# Shaping a minibinder against a PadR family regulator

The target is a PadR family transcriptional regulator from a Thorarchaeota archaeon, and the binder is a 72-residue miniprotein. Every structure here, and every verdict on binding, comes from computation rather than measurement.

Target sequence: MISNELRKEFLTIIGKTYDHYGYPEYCGWVEGLLQLELGPWSQKSISERLTEIFPASKFPTSVPSINRALKILEEYGVVEKTGSRKTGYQYSSVTSSNLVSSMVQQLMMVNIEFINKLEFLAAKNKKNDIDLKRASTTQINMARQWNRALELLLESVSSDQGD

Starting design: SVREVLEILQRELDRMAEFNRELKDRYYDDDDDDDDDDDDDDIREFIRLTDPFIRKSRGALDKLQFFLSLRD

The binder lays two helices against a largely helical surface. Its first helix follows the target from L153 past W146 to D131. Its second runs back from the target's L132 and L121, past F114, toward V100 and Y21. Each mutant is compared with the template, the best design so far.

## 1. F19->D

The binder's F19 rests against the target's A135, T138, Q139 and M142. With aspartate there, predicted binding is weaker, and the mutant cannot be placed reliably on the target. A short, charged side chain is probably a poor cover for this uncharged patch.

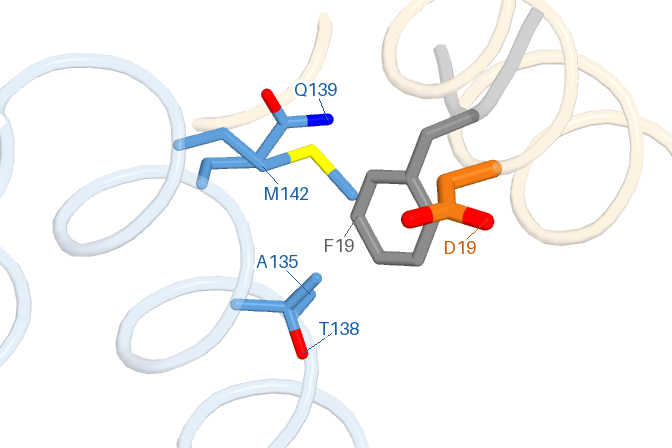
F19->D near target A135, T138, Q139 and M142, with the old side chain gray, the new one orange and target residues blue. Dashes in these pictures mark polar contacts in a single prediction; the text counts only contacts that most of the models share.

## 2. R71->L

The binder's R71 only grazes the target's S96 and V100. The mutant performs about as well as the template in silico and is set aside. Leucine just brushes V100, which suggests the position is too peripheral to matter much.

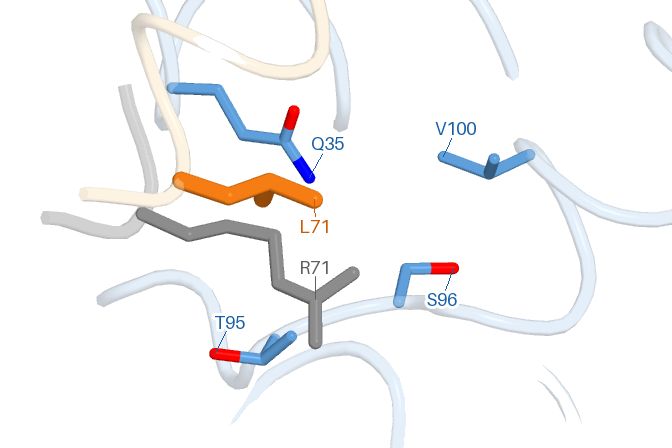
R71->L beside target S96 and V100.

## 3. F67->H

F67, late in the binder's second helix, contacts the target's E31 and L99. Predicted binding is stronger, and H67 enters the template. Histidine lies against L99 and M103, and farther off the binder's N20 gains a hydrogen bond to the target's Q139. A smaller, polar ring may suit a site where hydrophobic residues border a glutamate.

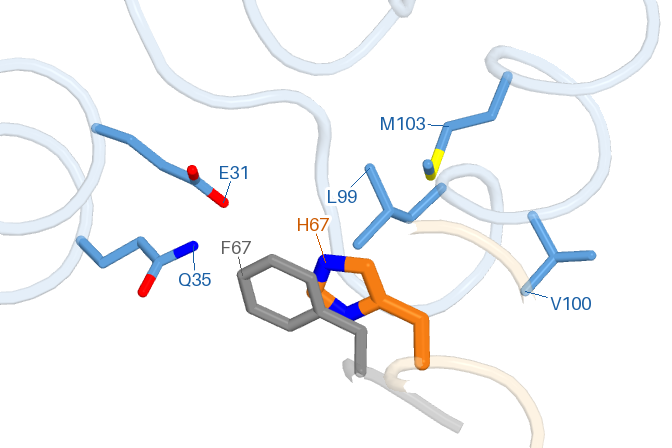
F67->H among target E31, L99 and M103.

## 4. L13->R

The binder's L13 leans on the target's W146. The arginine mutant underperforms in silico. Arginine still reaches W146, but the binder's F53 loses that ring, and its M16 loses a backbone hydrogen bond with the target's Q139. The long, charged side chain likely unsettles the hydrophobic cluster around the tryptophan.

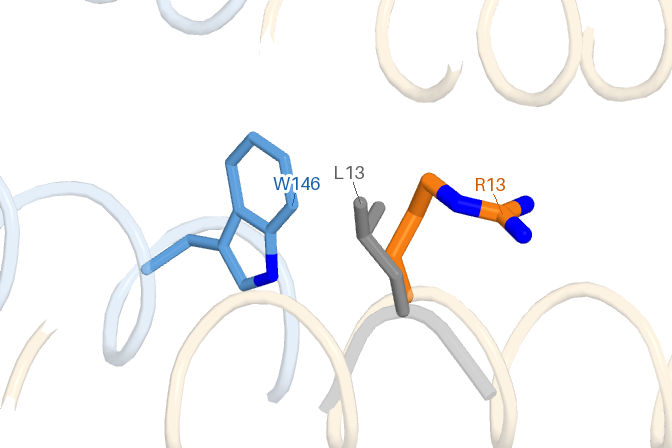
L13->R next to target W146.

## 5. G59->V

Lacking a side chain, the binder's G59 makes only glancing contact with the target's Y76. This mutant outperforms the template in silico and replaces it. Valine meets the target's Y21, Y23 and Y76, plausibly filling space that glycine leaves empty among the aromatic rings.

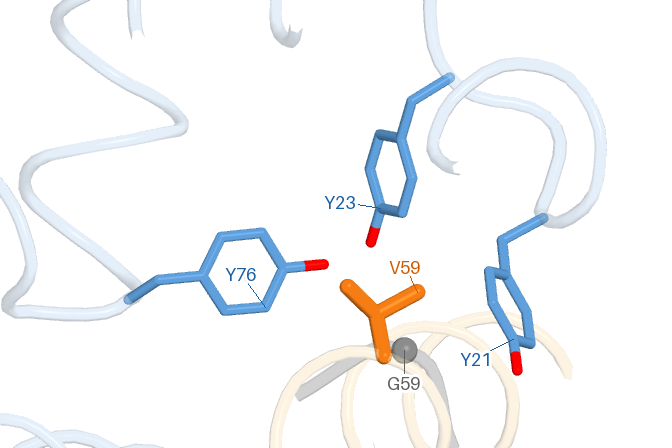
G59->V with target Y21, Y23 and Y76.

## 6. D39->T

In the template, the binder's D39 sits near a like charge, the target's D129. Predicted binding is essentially unchanged, so aspartate stays. Threonine makes faint contact with the target's K127. Removing the apparent repulsion brings no clear benefit, perhaps because water screens charges at this edge.

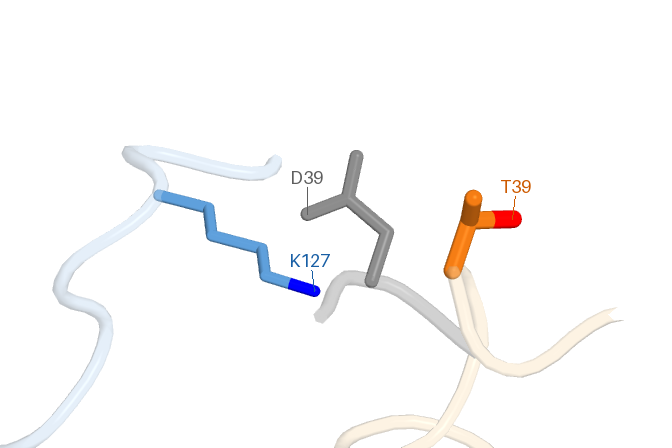
D39->T near target K127, with the old binder laid onto the new pose.

## 7. F66->I

The binder's F66 has no persistent target contact in this template. With isoleucine, predicted binding is weaker. The new side chain reaches the target's T17, Y18, Y21 and Y23, but the binder loses a salt bridge from K56 to target E75 and a hydrogen bond from D62 to target Y21. The local gain may come at the cost of how the helix sits.

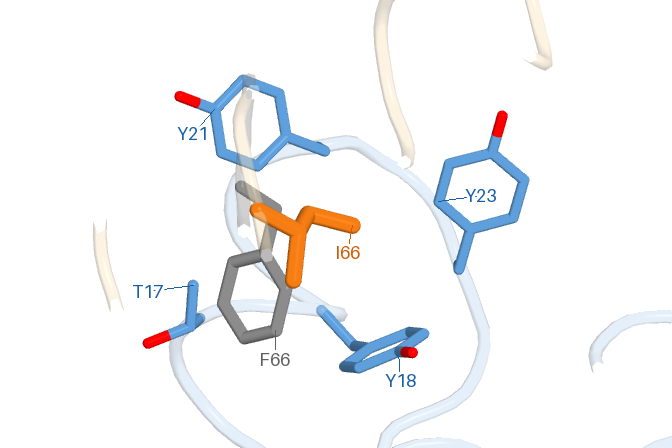
F66->I with target T17, Y18, Y21 and Y23, the old binder overlaid on the new pose.

## 8. R71->Q

The binder's R71 now rests on the target's V100. Glutamine leaves predicted binding about level and is not kept. It skims S96 and V100. Since leucine is also neutral here, the positive charge seems dispensable.

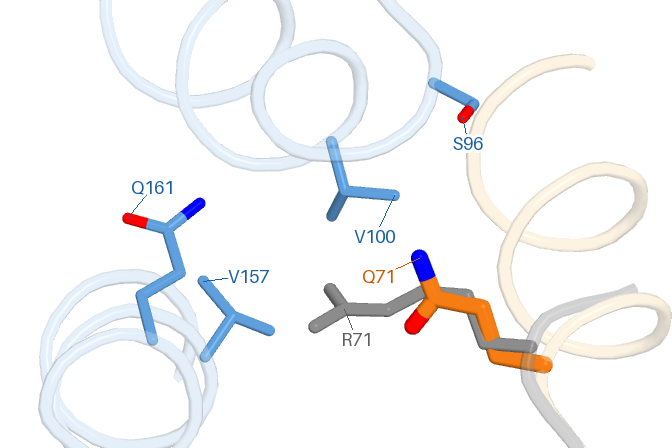
R71->Q near target S96 and V100.

## 9. A60->G

The binder's A60 nestles against the target's Y76 and L107. In silico the mutant matches the template, which keeps its alanine. Glycine scarcely reaches either residue, so the methyl group may contribute little, or contacts regained along the first helix may offset its loss.

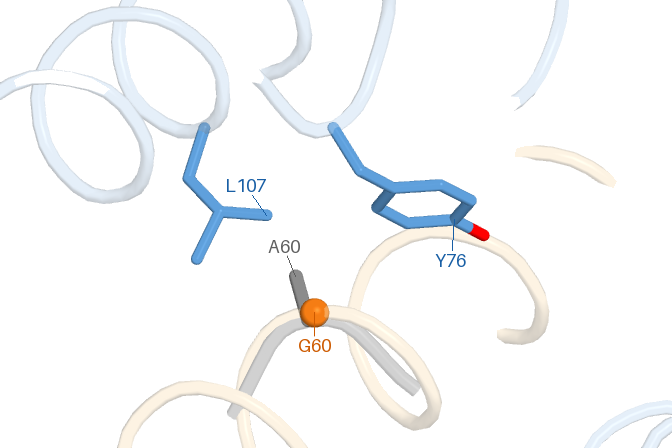
A60->G facing target Y76 and L107.

## 10. L64->I

The binder's L64 sits on a hydrophobic patch formed by the target's V100, M103 and V104. Predicted binding is stronger, and I64 is carried forward. Isoleucine keeps M103 and V104, while the binder's L6, F19 and L23 regain the target's L153, M142 and A135, respectively. Its different branching may seat the whole binder better, though the local contacts alone do not explain the gain.

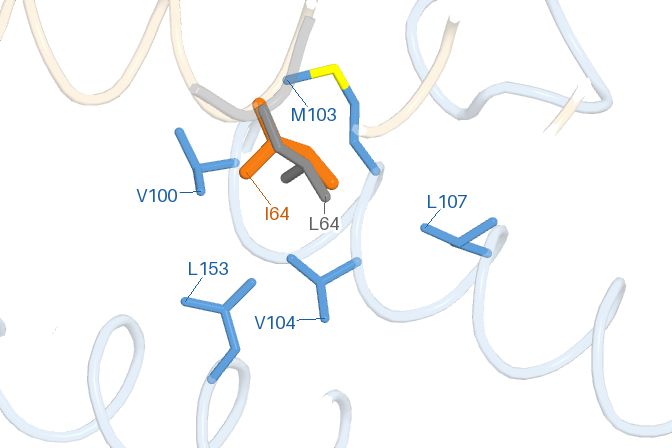
L64->I against target V100, M103 and V104.

## 11. F46->Y

The binder's F46 is surrounded by the target's L118, L121, A135, S136 and Q139. Adding a hydroxyl gives a mutant that underperforms in silico. Tyrosine keeps these neighbours except S136, but hydrogen bonds from the binder's M16 to target Q139 and from its Y27 to target D131 disappear. The pocket probably has little room for an extra polar group.

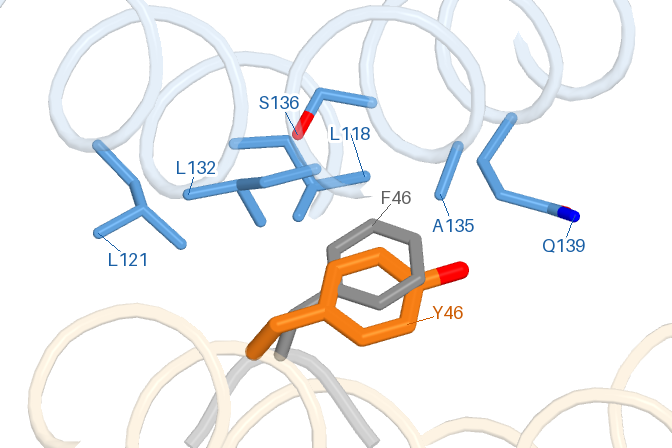
F46->Y among target L118, L121, A135, S136 and Q139.

## 12. F66->I

This edit returns on the template carrying I64, where the binder's F66 still lacks a lasting target contact. Again predicted binding is weaker. Isoleucine touches the target's T17, Y18 and Y21, and the salt bridge from binder K56 to target E75 is lost once more. The repeat supports the idea that this branched side chain disturbs the helix's placement.

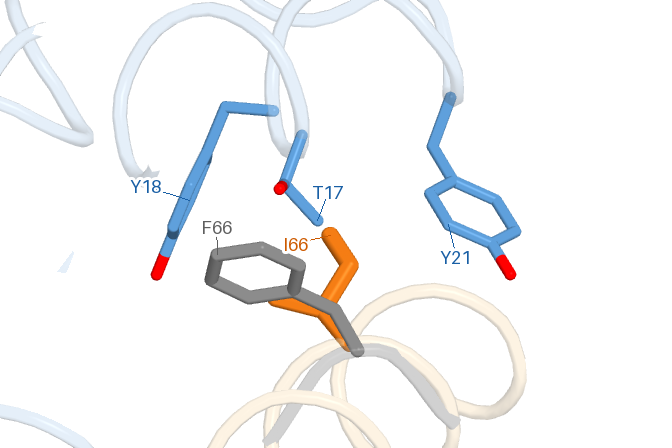
F66->I beside target T17, Y18 and Y21, with the old binder superimposed on the new pose.

## 13. Q65->E

The binder's Q65 makes no regular contact with the target. Predicted binding holds roughly steady, and the edit is dropped. Glutamate finds no partner either, so the added charge presumably stays in solvent.

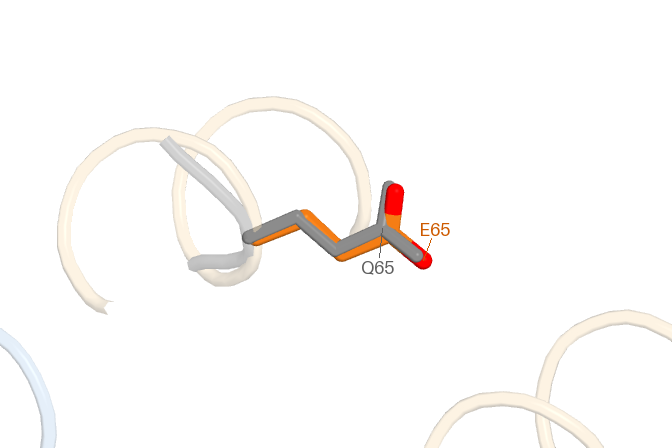
Q65->E, with no target residue close enough to be drawn.

## 14. L23->A + F46->A

The binder's L23 touches the target's A135, and its F46 occupies the pocket between the target's L118, L121, A135, S136 and Q139. The double mutant performs comparably in silico, and neither edit is kept. A23 loses touch with the target, and A46 only grazes L118 and L121. The contacts do not explain this tolerance, and the two effects cannot be separated. Still, tyrosine's penalty at 46 now looks more like a poor fit than the loss of an essential phenylalanine.

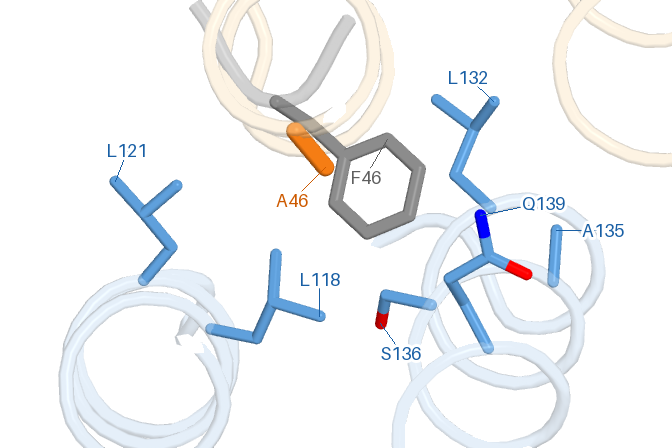
F46->A near target L118, L121, A135, S136 and Q139.

## 15. H67->L

The binder's H67 lies against the target's L99 and M103. The leucine mutant underperforms the template in silico. Leucine keeps both contacts and adds the target's F10, while the salt bridge from binder K56 to target E75 vanishes. Histidine has now fared better than both phenylalanine and leucine, suggesting that this site rewards some polarity.

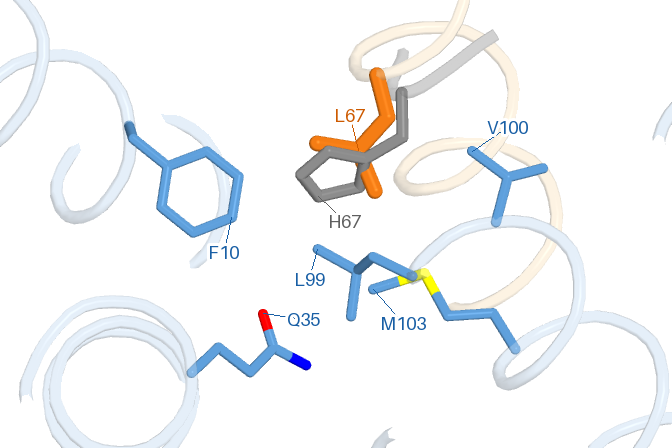
H67->L with target F10, L99 and M103.

## 16. L49->I + K63->L

The binder's L49 contacts the target's K117 and L118. Its K63 touches the target's Y18 and M103, with a hydrogen bond to Y18 and a salt bridge to E31. Together the edits make predicted binding stronger, and both are kept. I49 adds the target's F114, while L63 settles among Y18, Y21 and Y76. Better hydrophobic packing may outweigh lysine's lost polar bonds, but neither edit can be credited alone.

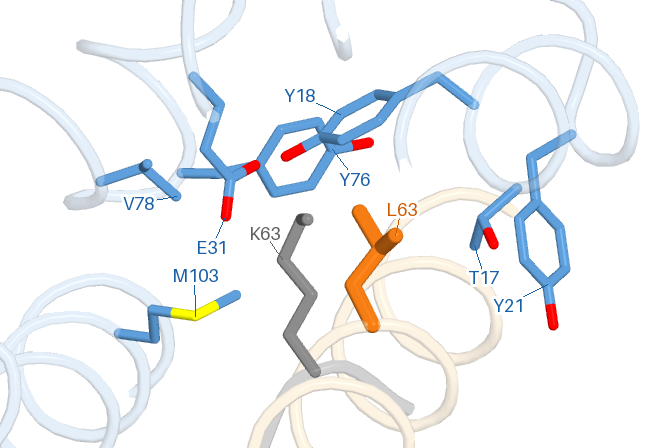
K63->L among target Y18, Y21, E31 and Y76.

## What this target wants

The best design carries L49->I + G59->V + K63->L + L64->I + F67->H. Its predicted binding is far stronger than the starting design's, and its interface is modelled with confidence.

Final design: SVREVLEILQRELDRMAEFNRELKDRYYDDDDDDDDDDDDDDIREFIRITDPFIRKSRVALDLIQFHLSLRD

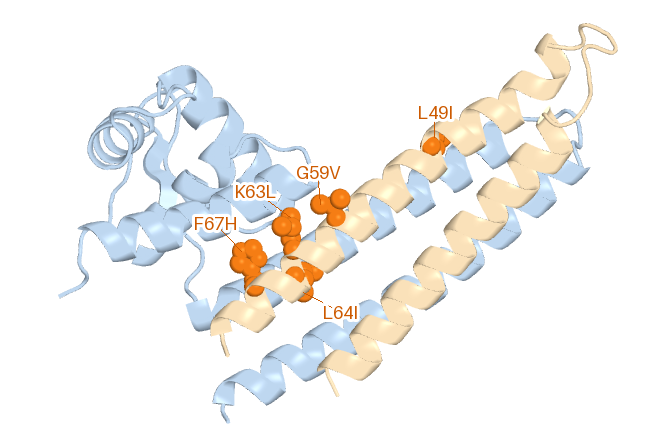
The final complex, with the target pale blue, the binder pale orange and side chains that differ from the start as orange spheres.

The predictions favor a long, mostly hydrophobic interface. The binder's L9, L13, F53 and L61 gather around the target's W146, and its M16 and F19 cover the surface near Q139. Of these positions only 13 and 19 were varied, and both fare better with their hydrophobic residues than with the charged ones tried.

Along the binder's second helix, the predictions favor medium-sized aliphatic side chains: valine at 59 by the target's tyrosines, isoleucine at 64 against its M103 and V104, and, as a pair, isoleucine at 49 and leucine at 63. Binder position 67 does best with histidine, which in the final model hydrogen-bonds to the target's E31.

Binder positions 39, 60, 65 and 71 tolerate the edits tried. The predictions argue against arginine at 13, aspartate at 19, tyrosine at 46, isoleucine at 66 and a purely hydrophobic side chain at 67. They also caution against judging an edit by its new contacts alone, since these can come with losses elsewhere.